Researcher: The target is NADH-quinone oxidoreductase subunit F from Candidatus Hakubella thermalkaliphila.

Target sequence: MESIKEAENKTCQVQKSLEFFSHFLQDKMCGKCLPCMYGTEQIIEILQKLIQGEGEENDTHLLRLISSGLEETVRCKHGRDAAAVLTSSLLFEEQYQEHWEEKRCSSRVSFQ

Starting minibinder: NPKESNMKYARQWLKMQLKAVLEHDEEGVSPELAREMREALEGGRIDRLSDEEFKEYADRFIERLEKTDFSDDMAGMRKFFVITMDYVLN

Here is the predicted structure of the unmutated complex.
């Protein structure tokens, strides 16, 4: 049901990332890259906190840390591409900050 | 040399890694190490350490993980932990 096209139509970058990593985790055939699996689960957990209004300032630092760690440790292009998606999403700093600081979503997707 | 904000999220990062090992690969560590990891998570202990005590604790934890004989695929996990902890500590 969920598609790449559907995820790309989301305007909130936090929600868009959550949908991407949720599909990324679900679509893994074998899970042979453990840093990728654990890192993805941790990314999903943090993004869910942000969307649920339980986010903290440190959460964006943790997301950047995970993305950097994955880029340096995963051996397959698959996981490195996923890390790049998160890095690109984190460039939308105001969207992430409003989720943890103000519990607000300018795109009106979260907190509805 | 670490920034104060770095040490705050470094503590959170270590706690996340301890929880991940206990939840997903507890059999991969000795029962004694697993107990020590659970005790470290209790009662805010990691948060009460000074920055220097925390760095020493994190370094010991990484060394113990590096000596632990996980599954064949755990080499990537050890590298992930070492690199990310080094980044937050330095």
């Amino acid at each position: 049901m969920e598609s790449i096209k559907e995820a790309e139509n989301k305007t909130c970058q936090v929600q868009k990332s959550l949908e991407f990593f949720s599909h990324f985790l679900q679509d893994k055939m074998c899970g042979k890259c453990l840093p990728c699996m654990y890192g993805t689960e941790q990314i999903i957990e943090i993004l869910q906190k942000l969307i649920q209004g339980e986010g903290e300032e440190n959460d964006t630092h943790l997301l950047r840390l995970i993305s950097s760690g994955l880029e340096e440790t995963v051996r397959c292009k698959h996981g490195r591409d996923a890390a790049a998606v998160l890095t690109s999403s984190l460039l939308f700093e105001e969207q992430y900050q409003e989720h943890w600081e103000e519990k607000r979503c300018s795109s009106r997707v979260s907190f509805q | 040399n670490p920034k104060e904000s770095n040490m705050k999220y470094a503590r959170q990062w270590l706690k996340m890694q301890l929880k991940a090992v206990l939840e997903h690969d507890e059999e991969g560590v000795s029962p004694e190490l697993a107990r020590e990891m659970r005790e470290a998570l209790e009662g805010g202990r990691i948060d009460r350490l000074s920055d220097e005590e925390f760095k020493e604790y994190a370094d010991r934890f990484i060394e113990r993980l590096e000596k632990t004989d996980f599954s064949d695929d755990m080499a990537g996990m050890r590298k992930f932990f070492v690199i990310t902890m080094d980044y937050v500590l330095n």

Modeller: All structures and outcomes here are computed predictions, plausible but untested by experiment.

Researcher: What happens with Tyr9 to Gln, in the binder's first helix?

Modeller: Computed binding goes down. Tyr9 rests against the target's Asn58 and His61, whereas with Gln the binder has no reliable placement. The broad ring may offer a surface that a slimmer, polar side chain cannot, but there are no trustworthy new contacts to check that against.

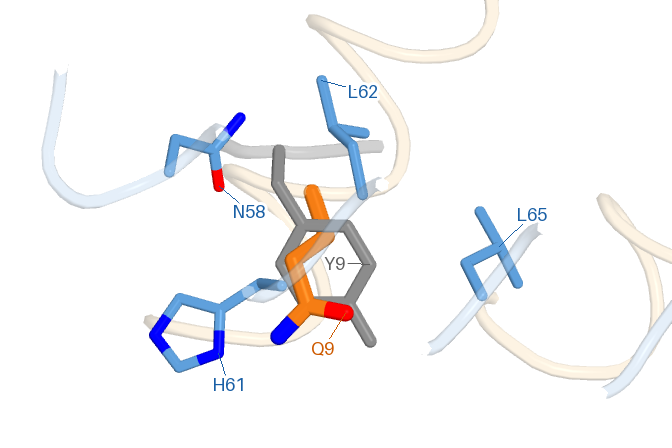
Tyr9 to Gln near the target's Asn58, His61, Leu62 and Leu65, with the old side chain gray, the new one orange and target residues blue. Throughout, dashed lines are the polar contacts of just the one model drawn; the text counts only contacts that most of the models share.

Researcher: And Met74 to Ser together with Met77 to Val, in the fourth helix?

Modeller: The predicted effect is negative. Both methionines touch the target's Leu34, and Met77 also reaches Pro35 and Tyr38. Shorter side chains plausibly leave this hydrophobic patch uncovered, though the new binding arrangement is uncertain and neither replacement can be blamed individually.

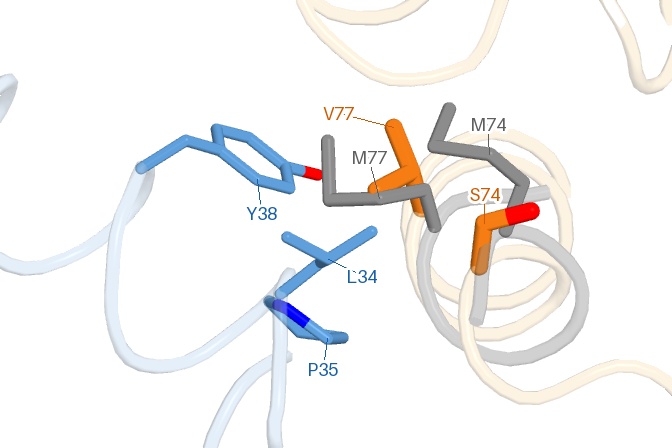
Met74 to Ser and Met77 to Val beside the target's Leu34, Pro35 and Tyr38.

Researcher: How does Lys8 to Tyr fare in the first helix?

Modeller: Computed binding drops. Lys8 only grazes the target's Asn58, and the Tyr design cannot be positioned with confidence. So light a contact does not explain the loss.

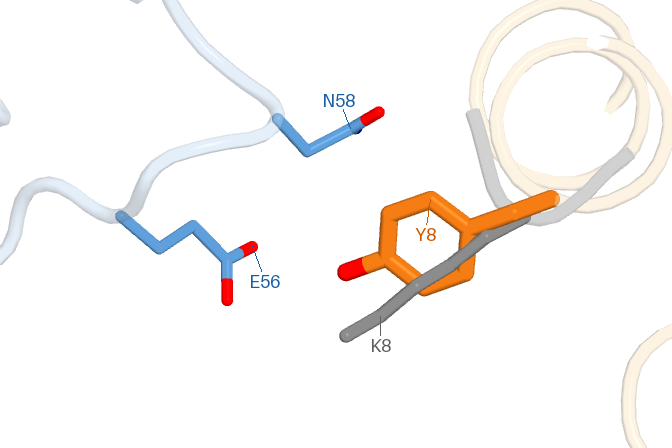
Lys8 to Tyr near the target's Glu56 and Asn58.

Researcher: What about Val88 to Trp, near the binder's C-terminus?

Modeller: That also has a negative predicted effect. Val88 sits against the target's Leu65, and with Trp no dependable complex emerges. The large indole may not fit where a compact side chain does. The starting sequence remains the best design so far.

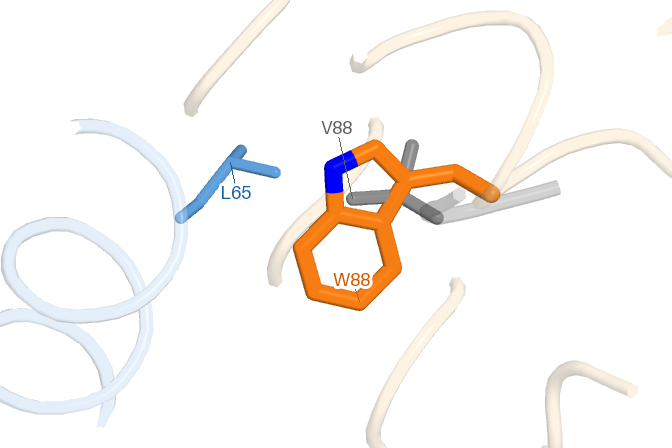
Val88 to Trp by the target's Leu65, with the variant superimposed on the earlier design's pose.

Researcher: What does Trp13 to Leu do in the first helix?

Modeller: Computed binding goes up, making this the best design so far. Trp13 lies against the target's Gln42, Leu62, Leu65 and Ile66, while Leu13 merely brushes Gln42. However, the binder's Tyr9 now touches and hydrogen-bonds to Gln42, and its Ser5 meets the target's Asn58. Removing the bulky ring seems to let neighbouring residues settle better, so a side chain with many contacts can still be worth shrinking.

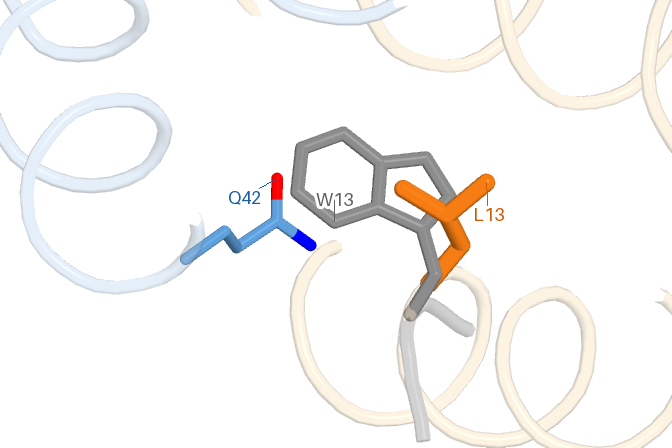
Trp13 to Leu near the target's Gln42, with the old binder superimposed on the new pose.

Researcher: With Leu13 carried forward, what about Tyr9 to Trp?

Modeller: The predicted effect is negative. Tyr9 now touches the target's Gln42, Leu62 and Ile66, and Trp keeps only Leu62. The binder's Asp73 also loses its contact with Cys33 and its hydrogen bond to the Leu34 backbone, while Thr84 leaves Leu65. The larger ring perhaps disturbs how both helices sit.

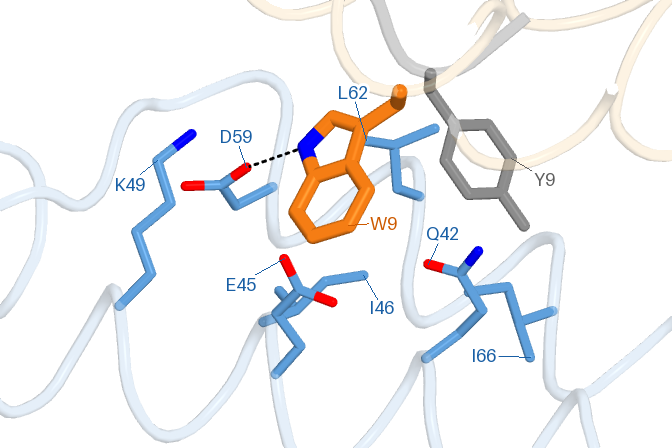
Tyr9 to Trp among target residues including Gln42, Leu62 and Ile66.

Researcher: And Tyr9 to Met?

Modeller: Computed binding is about unchanged, so Tyr stays. Met gives up the target's Gln42 and Ile66 but lies against His61 and Leu62. The binder's Lys8 gains a salt bridge to Glu56, while Ser5 and Asn6 lose Asn58 and Asp73 loses Cys33. These trades may cancel, and they suggest that neither the ring nor its hydrogen bond is indispensable.

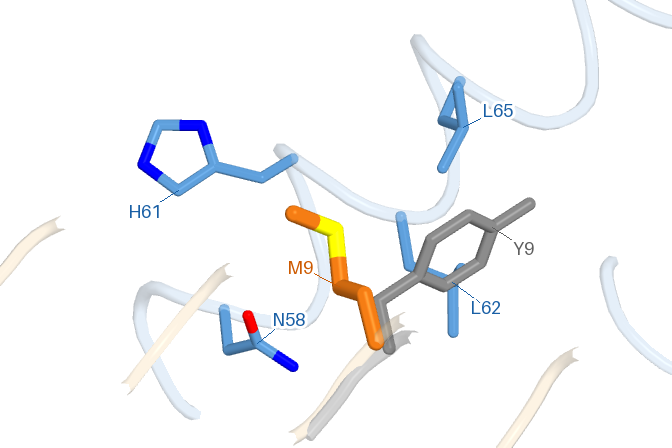
Tyr9 to Met near the target's Asn58, His61, Leu62 and Leu65, with the old binder superimposed on the new pose.

Researcher: What comes of Leu13 to Ala?

Modeller: Computed binding falls. Leu13's light touch on the target's Gln42 gives way to no consistent target contact. Since Leu outperforms both Trp and Ala, the position appears to favor intermediate bulk, perhaps to fill space or support its neighbours.

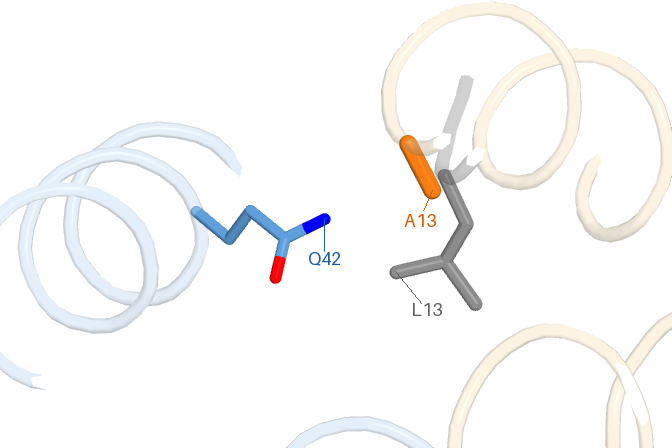
Leu13 to Ala near the target's Gln42.

Researcher: Further along that helix, what about Ala20 to Leu?

Modeller: The predicted effect is strongly negative. Either side chain touches the target's Tyr38, but with Leu the binder's Glu23 loses its hydrogen bond to that tyrosine. Asp73 also parts from the target's Cys33, and Thr84 from Leu65. There is probably little room here, so extra bulk wedges the surfaces apart.

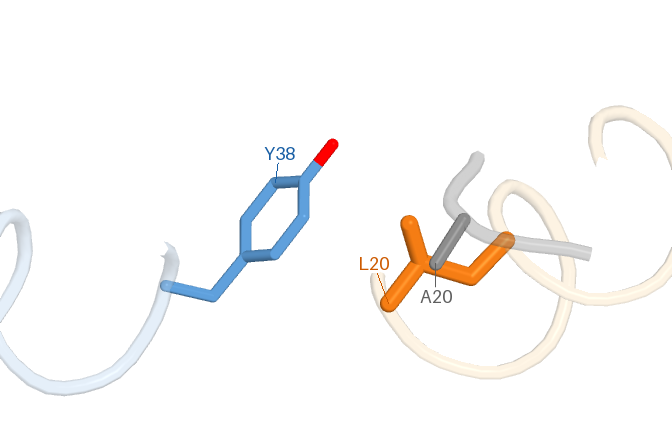
Ala20 to Leu beside the target's Tyr38.

Researcher: How about Tyr9 to Arg combined with Asp73 to Glu?

Modeller: Computed binding goes down. Arg9 retains the target's Leu62 but not Gln42 or Ile66. Glu73 still touches Leu34, but lacks Asp73's hydrogen bond to its backbone and the contact with Cys33. Glu's extra carbon may misplace the carboxylate, although this design cannot separate the two effects.

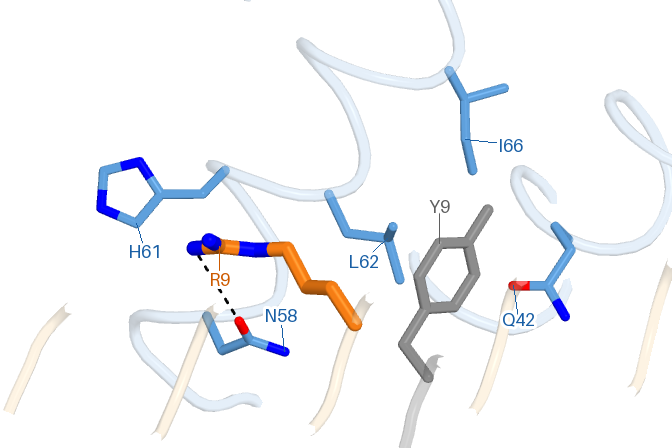
Tyr9 to Arg near the target's Gln42, Leu62 and Ile66.

Researcher: What does Asn6 to Gln do, early in the first helix?

Modeller: Its predicted effect is negative. Asn6 hydrogen-bonds to the target's Asn58, whereas Gln only skims Asn58 and His61. The binder's Tyr87 picks up His61, but Phe80 loses Ile66. The same amide on a longer stalk apparently misses the hydrogen-bond geometry.

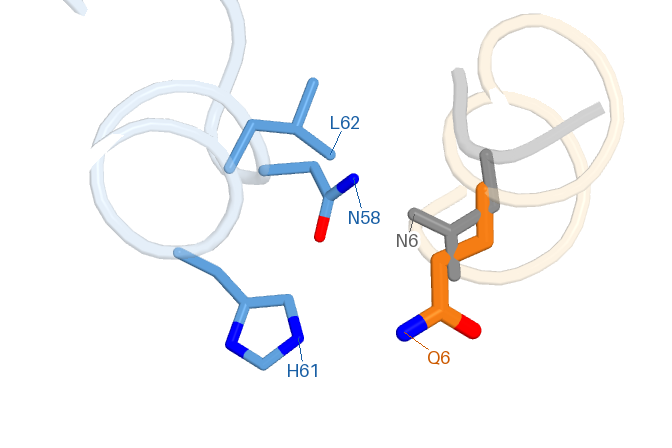
Asn6 to Gln near the target's Asn58, His61 and Leu62.

Researcher: And Pro2 to Ser, at the N-terminal end?

Modeller: Computed binding hardly moves, and Pro stays. Both residues make only glancing contact with the target's Asn58, as expected at the fringe of an interface.

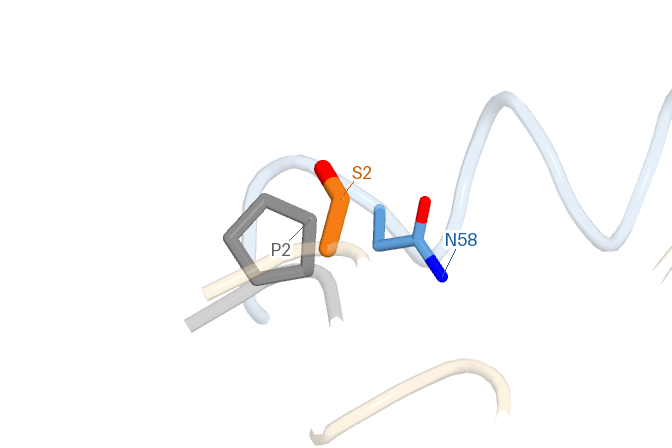
Pro2 to Ser near the target's Asn58.

Researcher: What about Tyr9 to Arg by itself?

Modeller: Computed binding decreases. Arg keeps the hydrogen bond to the target's Gln42, forms a salt bridge with Glu45, and touches Ile46 and Leu62, though no longer Ile66. Elsewhere, the binder's Phe80 gains Gly39 and Tyr87 gains Leu62, while Ser5 loses Asn58. These contacts alone do not explain the decline. Possibly the salt bridge fails to repay the cost of pulling a charge out of water beside hydrophobic residues.

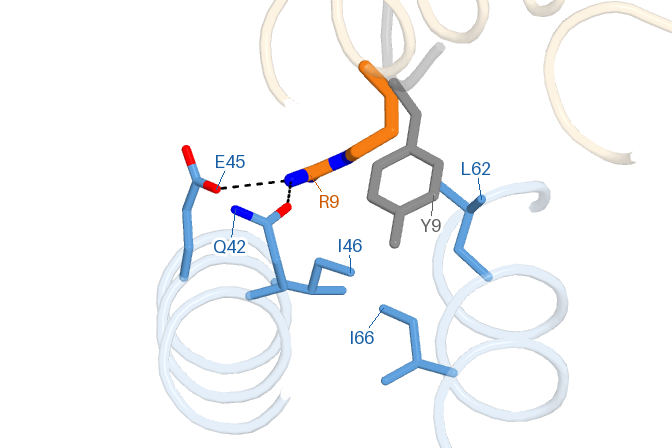
Tyr9 to Arg among the target's Gln42, Glu45, Ile46, Leu62 and Ile66.

Researcher: In the fourth helix, what happens with Gly76 to Gln plus Tyr87 to Ile?

Modeller: The predicted effect is positive, and the pair joins Leu13 in the best design so far. Gly76 scarcely reaches the target's Pro35 and Thr73, whereas Gln lies against Pro35 and Arg75. Ile87 keeps Tyr87's contact with Leu65. The gain comes despite the binder's Asp73 losing Cys33 and its bond to the Leu34 backbone, and Phe80 losing Ile66. Gln may fill a gap and steady the helix, and Ile may suit the leucine surface, but neither can be credited alone.

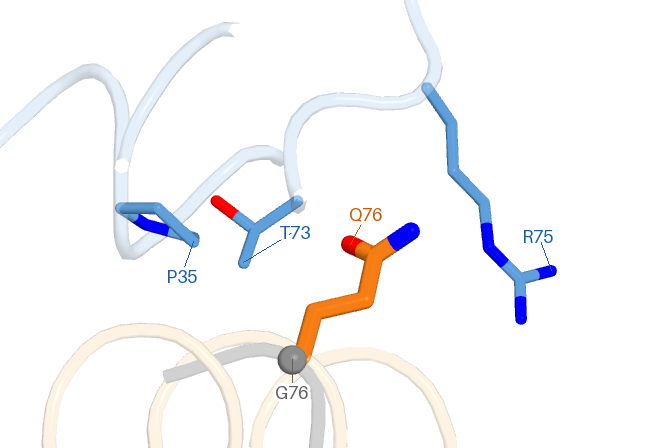
Gly76 to Gln near the target's Pro35, Thr73 and Arg75.

Researcher: From there, what about Met74 to Arg?

Modeller: Computed binding goes down sharply. Arg still touches the target's Leu34, but a charged group is probably a poorer partner for it than Met. The first helix changes contacts too: the binder's Tyr9 loses its hydrogen bond to Gln42 and meets Asn58 and His61, while Ser5 and Asn6 let go of Asn58.

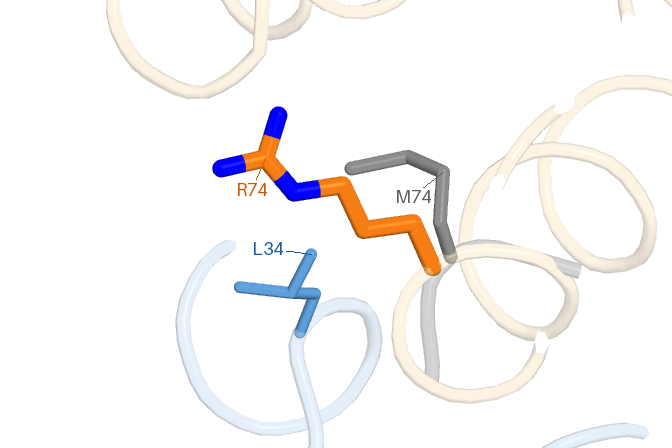
Met74 to Arg beside the target's Leu34.

Researcher: And Lys79 to Glu, in the same helix?

Modeller: The predicted effect is negative. Both residues touch the target's Thr73, so the contacts give no reason. Repulsion from the target's nearby Glu72 is one possibility.

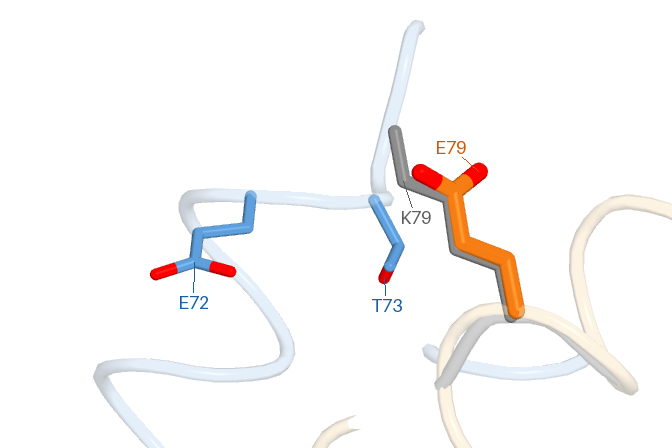
Lys79 to Glu near the target's Glu72 and Thr73.

Researcher: What does Met77 to Trp do?

Modeller: Computed binding goes up substantially, giving a new best design so far. Trp keeps the target's Leu34 and Tyr38 and gives up Pro35, and its broad ring plausibly covers them better than Met does. The binder also shifts. Its Gln12 gains a hydrogen bond to the target's Asn58, Tyr9 trades its bond to Gln42 for contacts with Asn58 and His61, and Ser5 and Asn6 release Asn58. Much of that rearrangement also accompanies Arg74, so it is unlikely to explain the gain by itself.

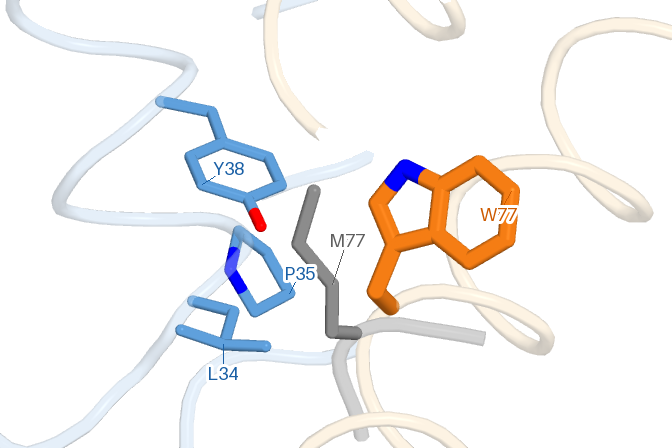
Met77 to Trp by the target's Leu34, Pro35 and Tyr38.

Researcher: Keeping Trp77, how does Met16 to Ser fare in the first helix?

Modeller: The predicted effect is large and negative. Met16 lies against the target's Gln42 and Ile46, with a backbone hydrogen bond to Gln42. Ser still touches Gln42 and bonds to Glu45, but loses Ile46 and the backbone bond. The binder's Gln12 also loses its bond to Asn58, and Leu13 its contact with Leu65. A small polar group seemingly cannot replace Met's long, nonpolar reach.

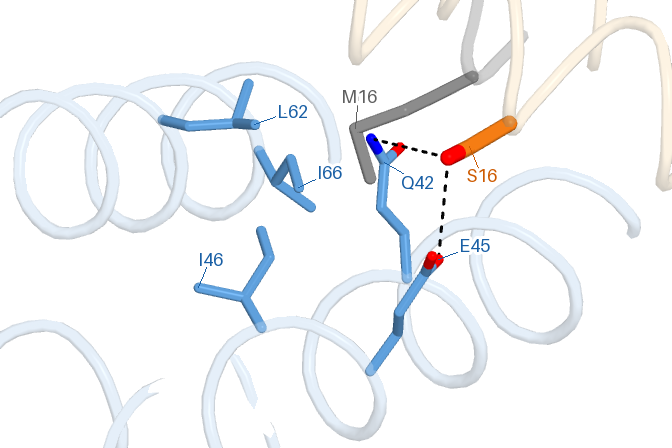
Met16 to Ser near target residues including Gln42, Glu45 and Ile46.

Researcher: And Ala20 to Leu in this background?

Modeller: Computed binding again falls steeply. Leu still meets the target's Tyr38, but the binder's Met16 loses its backbone hydrogen bond to Gln42. A large loss in both backgrounds supports the idea that this site is tight.

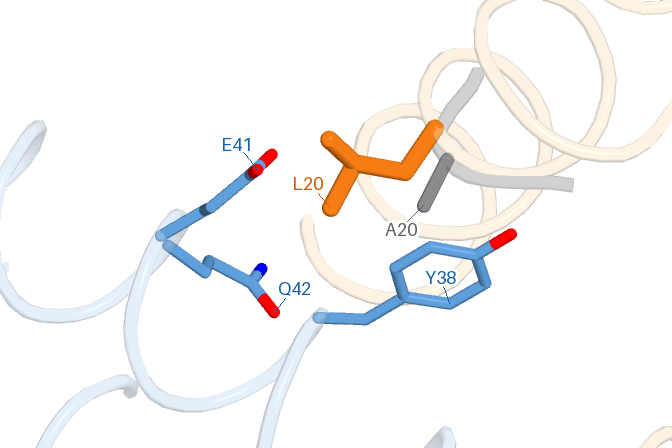
Ala20 to Leu near the target's Tyr38, Glu41 and Gln42.

Researcher: Which design is best overall?

Modeller: The one carrying Trp13 to Leu, Gly76 to Gln, Met77 to Trp and Tyr87 to Ile. Its computed binding is far above the starting design's, and its interface is confidently predicted.

Final sequence: NPKESNMKYARQLLKMQLKAVLEHDEEGVSPELAREMREALEGGRIDRLSDEEFKEYADRFIERLEKTDFSDDMAQWRKFFVITMDIVLN

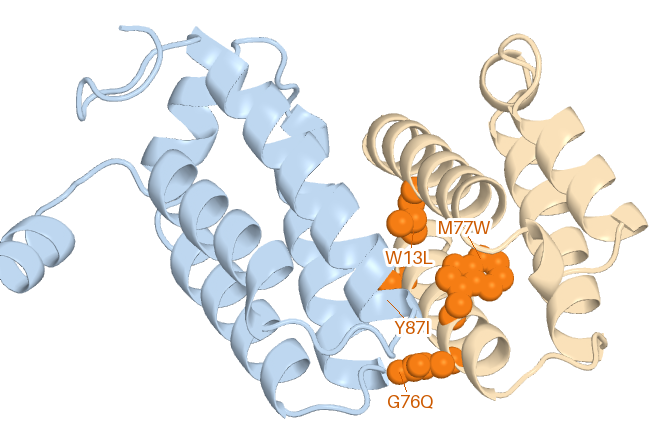
The final complex, with the target pale blue, the binder pale orange and side chains that differ from the start as orange spheres.

Researcher: What does this target want from a binder?

Modeller: The predictions favor nonpolar cover from the first and fourth helices, edged with polar contacts. Over the target's Leu34 and Tyr38, they favor a large aromatic at binder position 77, Met at 74 and little bulk at 20. The target's Gln42 and Ile46 suit a long hydrophobic residue like Met16. Around its Leu62 and Leu65, the preference is for Tyr or Met at binder position 9, medium-sized Leu at 13 and compact Val at 88, alongside Thr84 and Ile87. The binder's Phe80 spans Pro35, Ile66, Gly69, Leu70 and Thr73, though no replacement probes it.

At the edges, the binder's Lys8 pairs with the target's Glu56 and Asp73 with Arg75. Gln12 hydrogen-bonds to Asn58, Gln17 to Gln42, His24 to Glu41 and Asp25 to Tyr38. Gln76, favored together with Ile87, bonds to Arg75 and the Thr73 backbone.

The predictions argue against Trp at binder positions 9, 13 and 88, Leu at 20, and shrinking 13 to Ala or 16 to Ser. They also disfavor Gln at 6 or 9, Tyr at 8, Arg at 9 or 74, and Glu at 79. Matching size and polarity to each site appears to matter more than adding contacts.